# Fitting a minibinder to a Hymenobacter LAGLIDADG protein

A lone tyrosine, projecting from a strand, is the only aromatic residue in a site otherwise built from helices and loops. The site belongs to our target, a homing endonuclease LAGLIDADG domain-containing protein from Hymenobacter sp. CRA2.

Target sequence: MAPELVISYQDALLFVKHRLTGFAHGMLKPWALEHGMNYSMLVNLKNDKIHKQTPLLLQRLLGLFGFETSPMRIQADGVPTYVFLLKDKRTVKAFRQQLQFFDATPNT

Starting minibinder, 76 residues: SIALIMALMGLSEKELEALDAIVQQLADATGSPVLAAIAAAIIDVYMQKLSKELKEERRANGEEEDEDEDEDEENQ

Structure prediction before any mutation:
């Protein structure tokens, strides 16, 4: 698969966490209900309380935030891990621009 | 169908992840709305299992109930 269409699991996670944190006060719960998702699960994801890879959760959230992806399992250093495939270079550029905008602060 | 949901409920999270990868690729390649619906069902079952797993972890810590709505989120 073309490597320039792939985003890392960490980048996908950072993107989704930022989008979840960006909800106005009191808006995440009704949004979760609207989309048939468990609110507590989204809070756990937002607050780094899920200590394993959850590729299908991220895929669903990325899609709801406008980025259709396909998770791919790869072998990195003999450990299976996930990355996400986007459909074209324009979509990757849009994703990275938004991630770059969100990443104005988390430099530590 | 009901048979599909019952079969999916019998799969582990890792099995659902692997199945979704295949079904999603086929849906993308064919444009099939049926395959897309199947992929969505796989994700829904996966979400249900994940949510239950996280809830079990919290209940093992005590007598938690459905009031764990948010420590960082606001109430209505």
């Amino acid at each position: 698969m073309a490597p320039e269409l792939v985003i890392s699991y960490q980048d996908a996670l950072l993107f989704v966490k930022h989008r979840l944190t960006g909800f106005a006060h009191g808006m995440l719960k009704p949004w979760a209900l609207e989309h048939g998702m468990n609110y507590s699960m989204l809070v756990n994801l937002k607050n780094d309380k899920i200590h394993k890879q959850t590729p299908l959760l991220l895929q669903r959230l990325l899609g709801l935030f406008g980025f259709e992806t396909s998770p791919m399992r790869i072998q990195a250093d003999g450990v299976p891990t996930y990355v996400f495939l986007l459909k074209d270079k324009r979509t990757v550029k849009a994703f990275r621009q938004q991630l770059q905008f969100f990443d104005a602060t988390p430099n530590t | 169908s009901i048979a599909l949901i019952m079969a999916l409920m019998g799969l582990s999270e890792k099995e659902l992840e692997a199945l979704d990868a295949i079904v999603q690729q086929l849906a993308d390649a064919t444009g099939s709305p049926v395959l897309a619906a199947i992929a969505a069902a796989i994700i829904d079952v996966y979400m249900q299992k994940l949510s239950k797993e996280l809830k079990e972890e919290r209940r093992a810590n005590g007598e938690e109930e459905d009031e764990d709505e948010d420590e960082d989120e606001e109430n209505q």

All structures and binding outcomes here are computed predictions, with no affinity measurements behind them. Each mutant is made from, and compared with, the best design so far, called the reference. The first reference is the starting binder, which cannot be placed on the target with confidence.

## E53Y + R58T

E53Y + R58T is predicted to be deleterious. Both replacements remove a charge from binder helix 3, one introducing an aromatic ring and the other a short, branched side chain. Neither design has a reliable pose, so contacts cannot explain the difference.

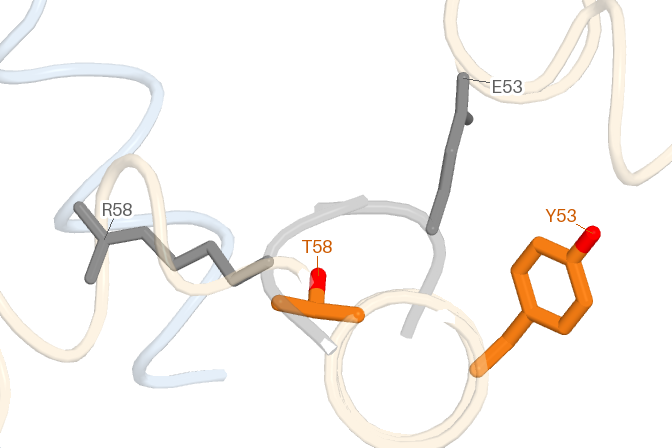
E53Y + R58T, with the old binder laid onto the new pose and no target residue near enough to draw; close-ups show old side chains in gray, new ones in orange and target residues in blue. Dashes in these pictures mark polar contacts in a single prediction; the text counts only contacts that most of the models share.

## L50M + L54A

With L50M + L54A, predicted affinity decreases. One leucine of binder helix 3 becomes a more flexible methionine, and another shrinks to alanine. Lost hydrophobic surface may be the cost, although the binder's placement is uncertain both before and after.

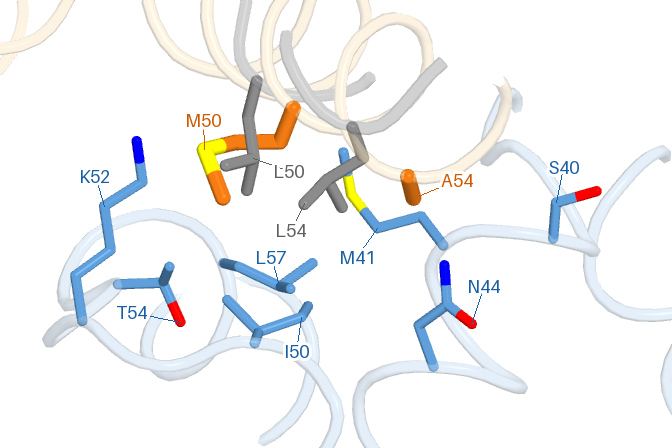
L50M + L54A near target M41, I50, T54 and L57.

## S51A

S51A is predicted to be beneficial. The binder now takes up a confident pose, with A51 of helix 3 resting against target N38. Alanine lacks serine's hydroxyl and favors helices more strongly, so it may steady the helix while presenting a small nonpolar surface. This mutant becomes the reference.

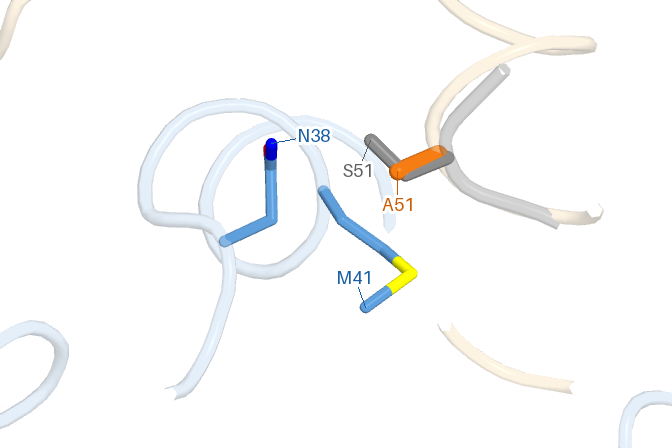
S51A beside target N38 and M41.

## I43M + E74D

Predicted affinity decreases with I43M + E74D. In the reference, I43 on binder helix 3 grazes target L56, Q59 and R60, while binder loop residue E74 has no lasting partner. The mutant can no longer be placed reliably, a loss these sparse contacts do not explain.

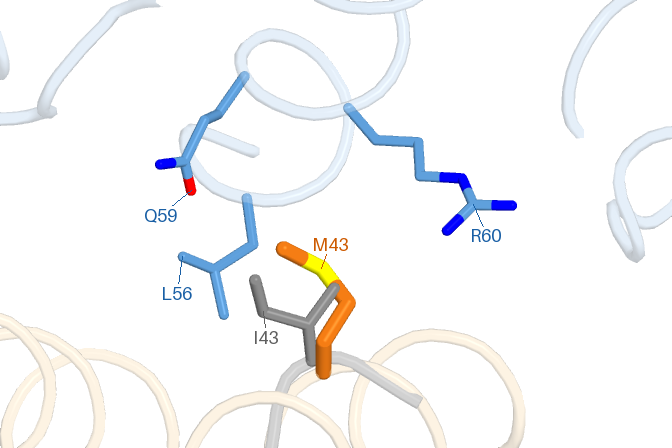
I43M near target L56, Q59 and R60.

## D66E + D70T

The pair D66E + D70T is predicted to be neutral. Binder loop position 66 has no steady contact as either acid. On binder helix 4, D70 brushes target G26 and Y39, and threonine gives up that touch, suggesting that it contributes little. The reference is unchanged.

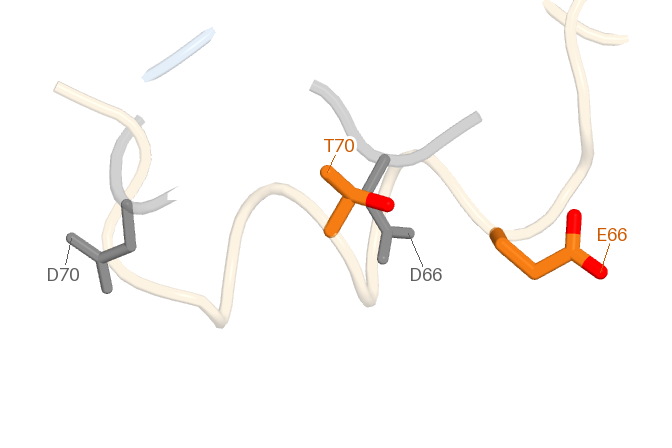
D66E + D70T, with the old binder overlaid on the new pose and no target residue within drawing range.

## E13D + A51T + E53D

Together, E13D + A51T + E53D decrease predicted affinity. Binder E13 on helix 2 and E53 on helix 3 both form salt bridges with target K52 in the reference, and aspartate shortens each by one methylene. Threonine adds a branch where binder A51 meets target N38. The pose becomes uncertain, and either lost reach or crowding could be responsible.

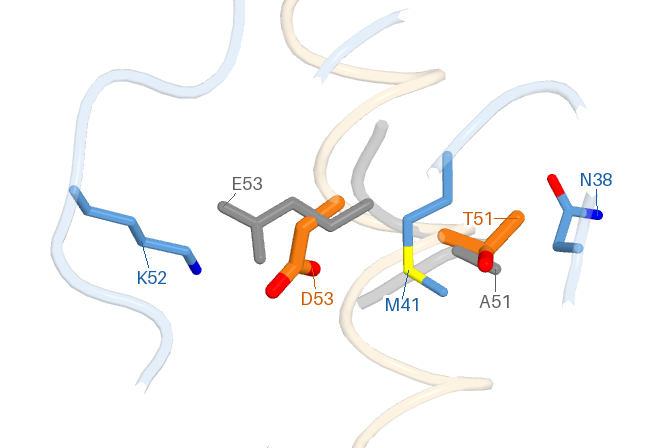
A51T + E53D with target N38, M41 and K52.

## E17Q + R58D

E17Q + R58D is predicted to be strongly deleterious. E17 on binder helix 2 lies against target P55, L56 and Y82 and hydrogen bonds to the tyrosine, whereas binder R58 has no steady contact in this reference. No dependable pose remains. A neutral amide may accept the tyrosine's hydrogen bond less well than a carboxylate, but aspartate could also destabilize helix 3.

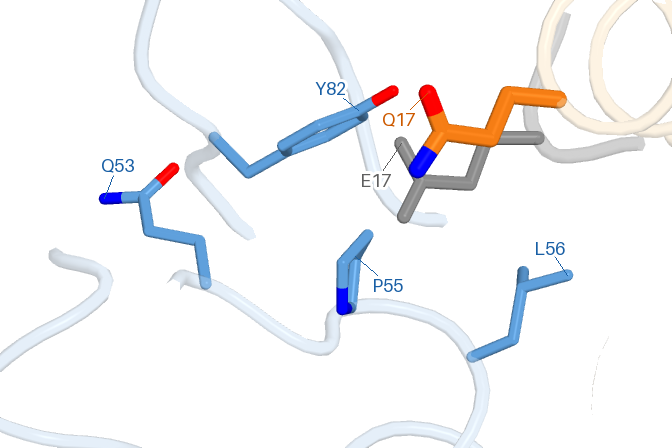
E17Q laid onto the earlier pose, near target Q53, P55, L56 and Y82.

## A51W + D68K

Predicted affinity decreases sharply for A51W + D68K. Tryptophan puts a double ring where binder A51 fits a methyl group against target N38. On binder helix 4, D68K reverses a charge that pairs with target K29. Crowding and repulsion are both plausible reasons why the binder loses its defined placement.

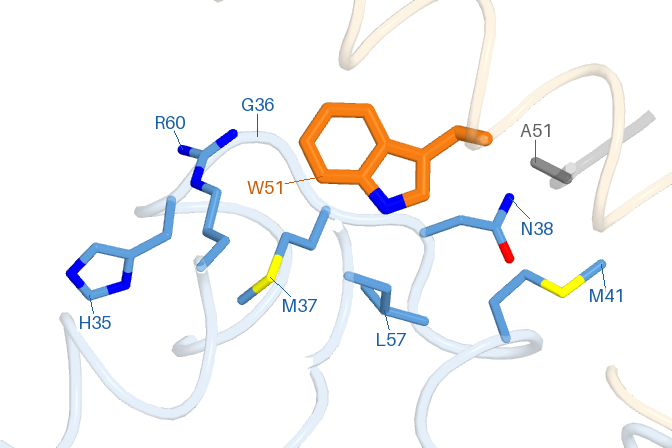
A51W among target residues including M37, N38, M41 and L57.

## M47F + L54M + E67L

A large decrease in predicted affinity follows M47F + L54M + E67L. All three binder positions touch the target in the reference: M47 lies against target M41, L57 and R60, L54 against target M41 and I50, and E67 against target V43. The new side chains are all hydrophobic, yet no reliable pose emerges. Shape may matter as much as hydrophobicity, though the three effects cannot be separated.

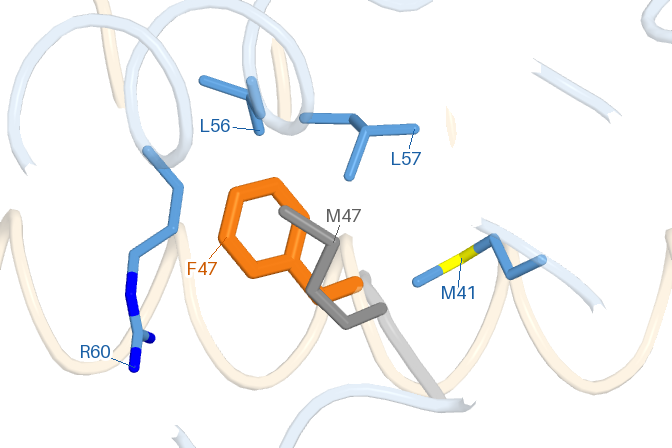
M47F near target M41, L56, L57 and R60.

## D44E + E53D

D44E + E53D is predicted to be strongly deleterious. On binder helix 3, D44 forms a salt bridge with target R60, and E53 forms one with target K52. The mutant keeps both charges but lacks a well-defined pose, suggesting that side-chain length matters. E53D has now appeared in two deleterious mutants, although never alone.

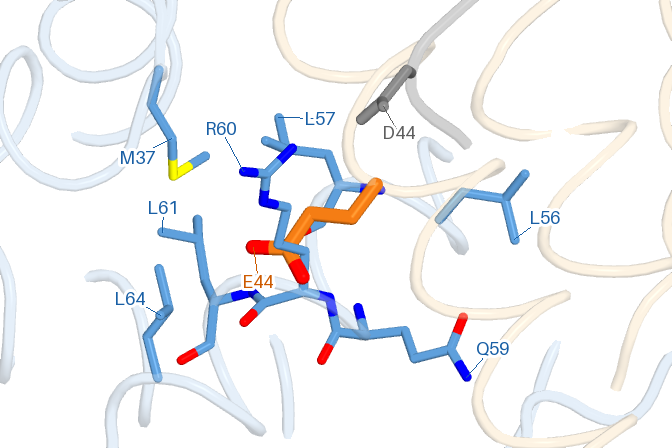
D44E laid onto the earlier pose, near target L56, L57, Q59 and R60.

## A39K + D66E

With A39K + D66E, predicted affinity increases greatly. A39 on binder helix 3 has no steady partner, but the longer lysine donates a hydrogen bond to target Q59. Binder E66 lightly touches target V43 and N47, and the salt bridge from binder D44 to target R60 disappears, so that bridge seems dispensable here.

The earlier neutral mutant containing D66E points toward lysine as the main contributor, without isolating it. Both replacements enter the reference.

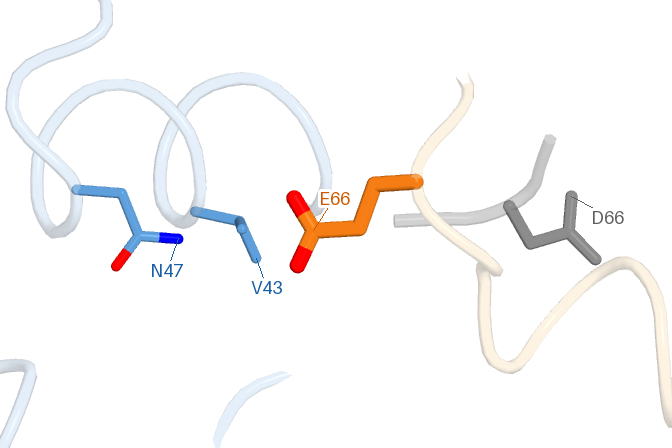
D66E near target V43 and N47, with the old binder laid onto the new pose.

## D20A + I43M + E74D

D20A + I43M + E74D is predicted to be beneficial. Position 20 on binder helix 2 stays against target L56, now offering the leucine a methyl group in place of a carboxylate. Binder I43 contacts target R60, while M43 reaches both R60 and L56. Binder position 74 remains unengaged. Elsewhere, binder Q24 gains a hydrogen bond to target Q59, and binder E69 a backbone hydrogen bond to target Y39.

Recall that I43M + E74D is predicted to be deleterious in an earlier background. A less polar environment around target L56 may explain the reversal, but the reference has also changed, so D20A cannot take sole credit. All three replacements are carried forward.

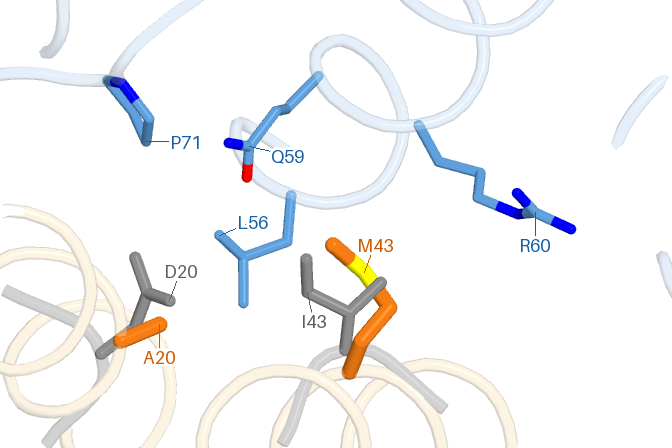
D20A + I43M with target L56, Q59, R60 and P71.

## E13M + Q48A

Predicted affinity increases with E13M + Q48A. Binder position 13 exchanges its salt bridge with target K52 for packing against the same lysine, whose methylene chain can suit methionine. Position 48 on binder helix 3 has no steady contact before or after, though alanine may favor the helix.

The pose shifts: binder E17 regains its packing and hydrogen bond with target Y82, while the hydrogen bonds from binder Q24 and E69 are lost. The gain may reflect this whole rearrangement, and both replacements join the reference.

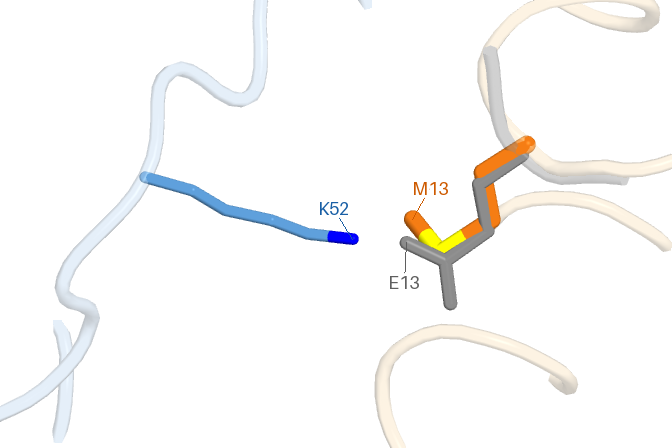
E13M beside target K52.

## E71R + D74G

E71R + D74G leaves predicted affinity essentially unchanged. Although the pose shifts, neither the reversed charge on binder helix 4 nor the loop glycine finds a steady partner, and the old residues have none to lose. The reference stands.

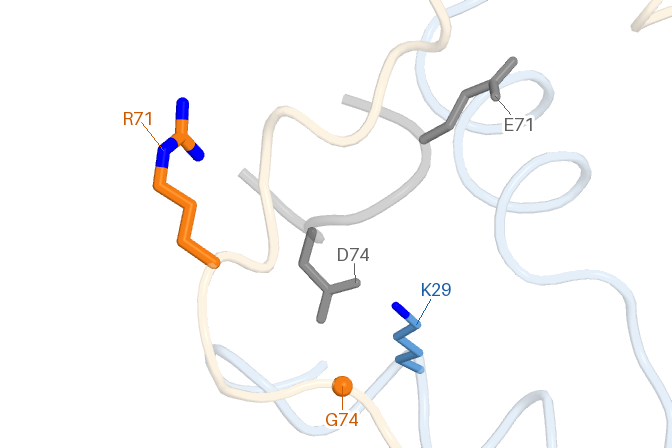
E71R + D74G with target K29, the old binder laid onto the new pose.

## E69I

E69I is predicted to be neutral. E69 on binder helix 4 has no persistent contact in this reference, and isoleucine only skims target V43. Such a glancing touch probably buries too little surface to matter, and the replacement is not kept.

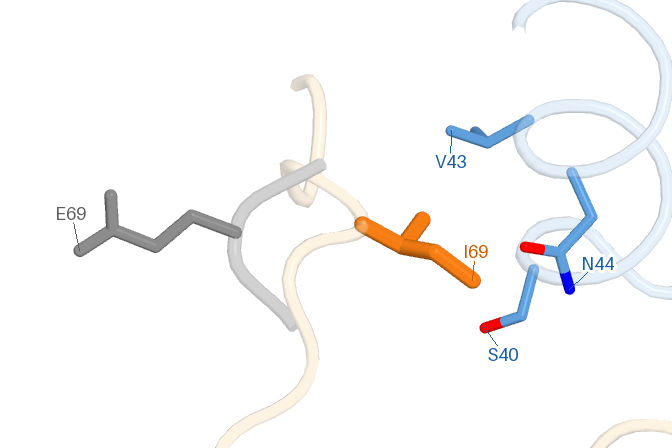
E69I near target S40, V43 and N44, with the old binder overlaid on the new pose.

## L54A

On its own, L54A decreases predicted affinity. Binder L54 nestles against target M41 and I50, whereas alanine only grazes target M41 and N44. As the pose shifts, binder M47 gains contact with target M41, binder A51 meets target N38, and binder E63 forms a salt bridge with target K49, but binder M13 leaves target K52.

The new contacts apparently fail to compensate for the lost packing. This agrees with the result for L50M + L54A, and the leucine stays.

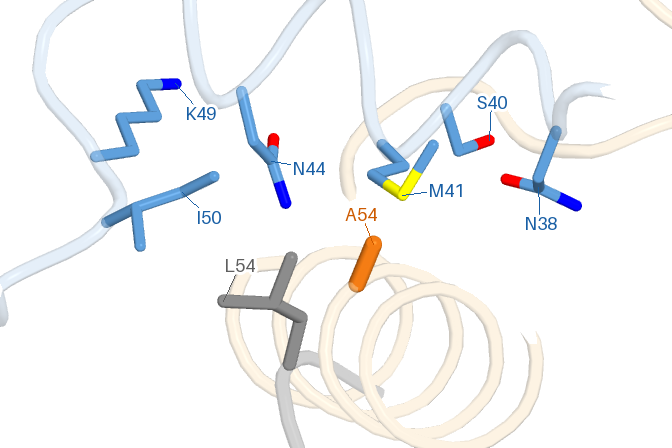
L54A among target residues including M41, N44, K49 and I50.

## E71L + D72R

The combination E71L + D72R is predicted to be neutral. Two acids on binder helix 4 become a hydrophobic and a basic residue, with no steady target contact in either version. That probably explains the tolerance, and the reference is retained.

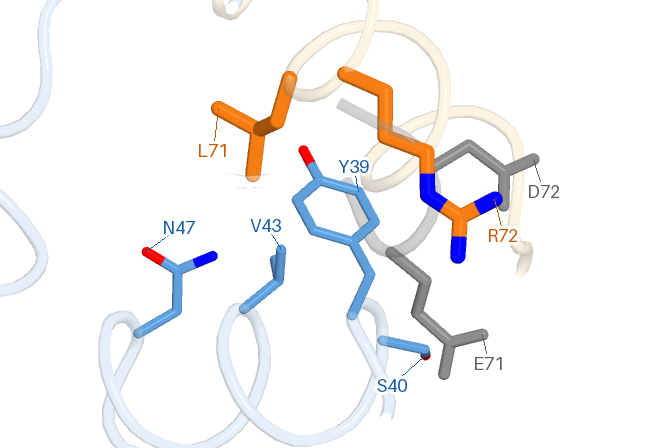
E71L + D72R with target Y39, S40, V43 and N47, the old binder laid onto the new pose.

## K39L + M47Y + L50Q

For K39L + M47Y + L50Q, predicted affinity decreases steeply. Leucine cannot make the hydrogen bond from binder K39 to target Q59. Tyrosine puts a rigid ring where binder M47 fits against target L57 and R60, and glutamine brings a polar amide where binder L50 covers target M41, T54 and L57. Any of these changes to helix 3 could explain why the mutant cannot be placed confidently.

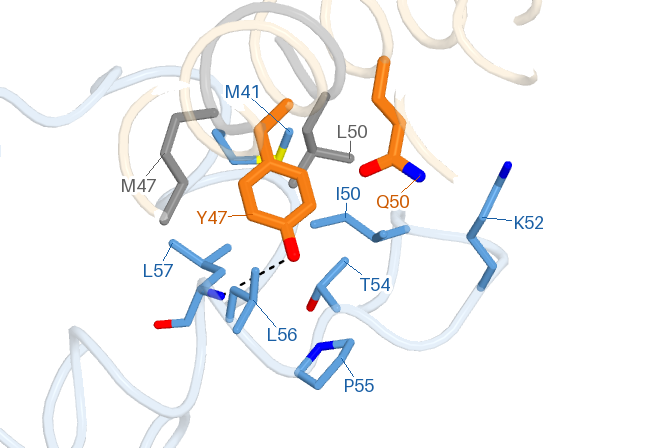
M47Y + L50Q near target M41, I50, T54, L56 and L57.

## The resulting design

The best design is the reference established by E13M + Q48A. Relative to the start, it carries E13M + D20A + A39K + I43M + Q48A + S51A + D66E + E74D, with much higher predicted affinity and a confidently modelled interface.

Final sequence: SIALIMALMGLSMKELEALAAIVQQLADATGSPVLAAIKAAIMDVYMAKLAKELKEERRANGEEEEEDEDEDEDNQ

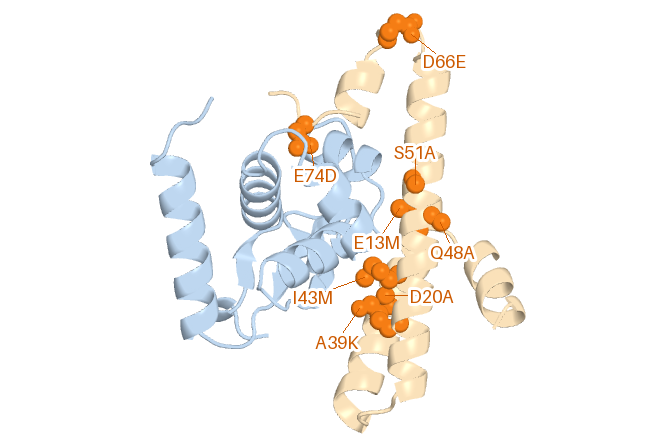
The whole final complex, with the target in pale blue, the binder in pale orange and side chains that differ from the start as orange spheres.

## What this target wants from a binder

The predictions favor a nonpolar face built from binder helices 2 and 3. Binder A20, M43 and Y46 gather around target L56, while binder M47, L50 and L54 cover target M41, I50, T54, L57 and R60. Single replacements give the clearest evidence, favoring leucine over alanine at binder position 54 and alanine over serine at 51. A51 has no steady contact in the final pose, so its value may lie in supporting the helix.

Around this face, the favored design pairs binder E17 with target Y82, K39 with target Q59, and R58 with target N44 through hydrogen bonds. Target K52 receives both a salt bridge from binder E53 and packing from binder M13.

The predictions disfavor mutants with aromatic rings at binder position 47, larger side chains at 51, or replacements of E17, L50 or E53, although each of these warnings rests on combined changes. Replacements at binder positions 69 to 72, which scarcely touch the target, bring no predicted gain.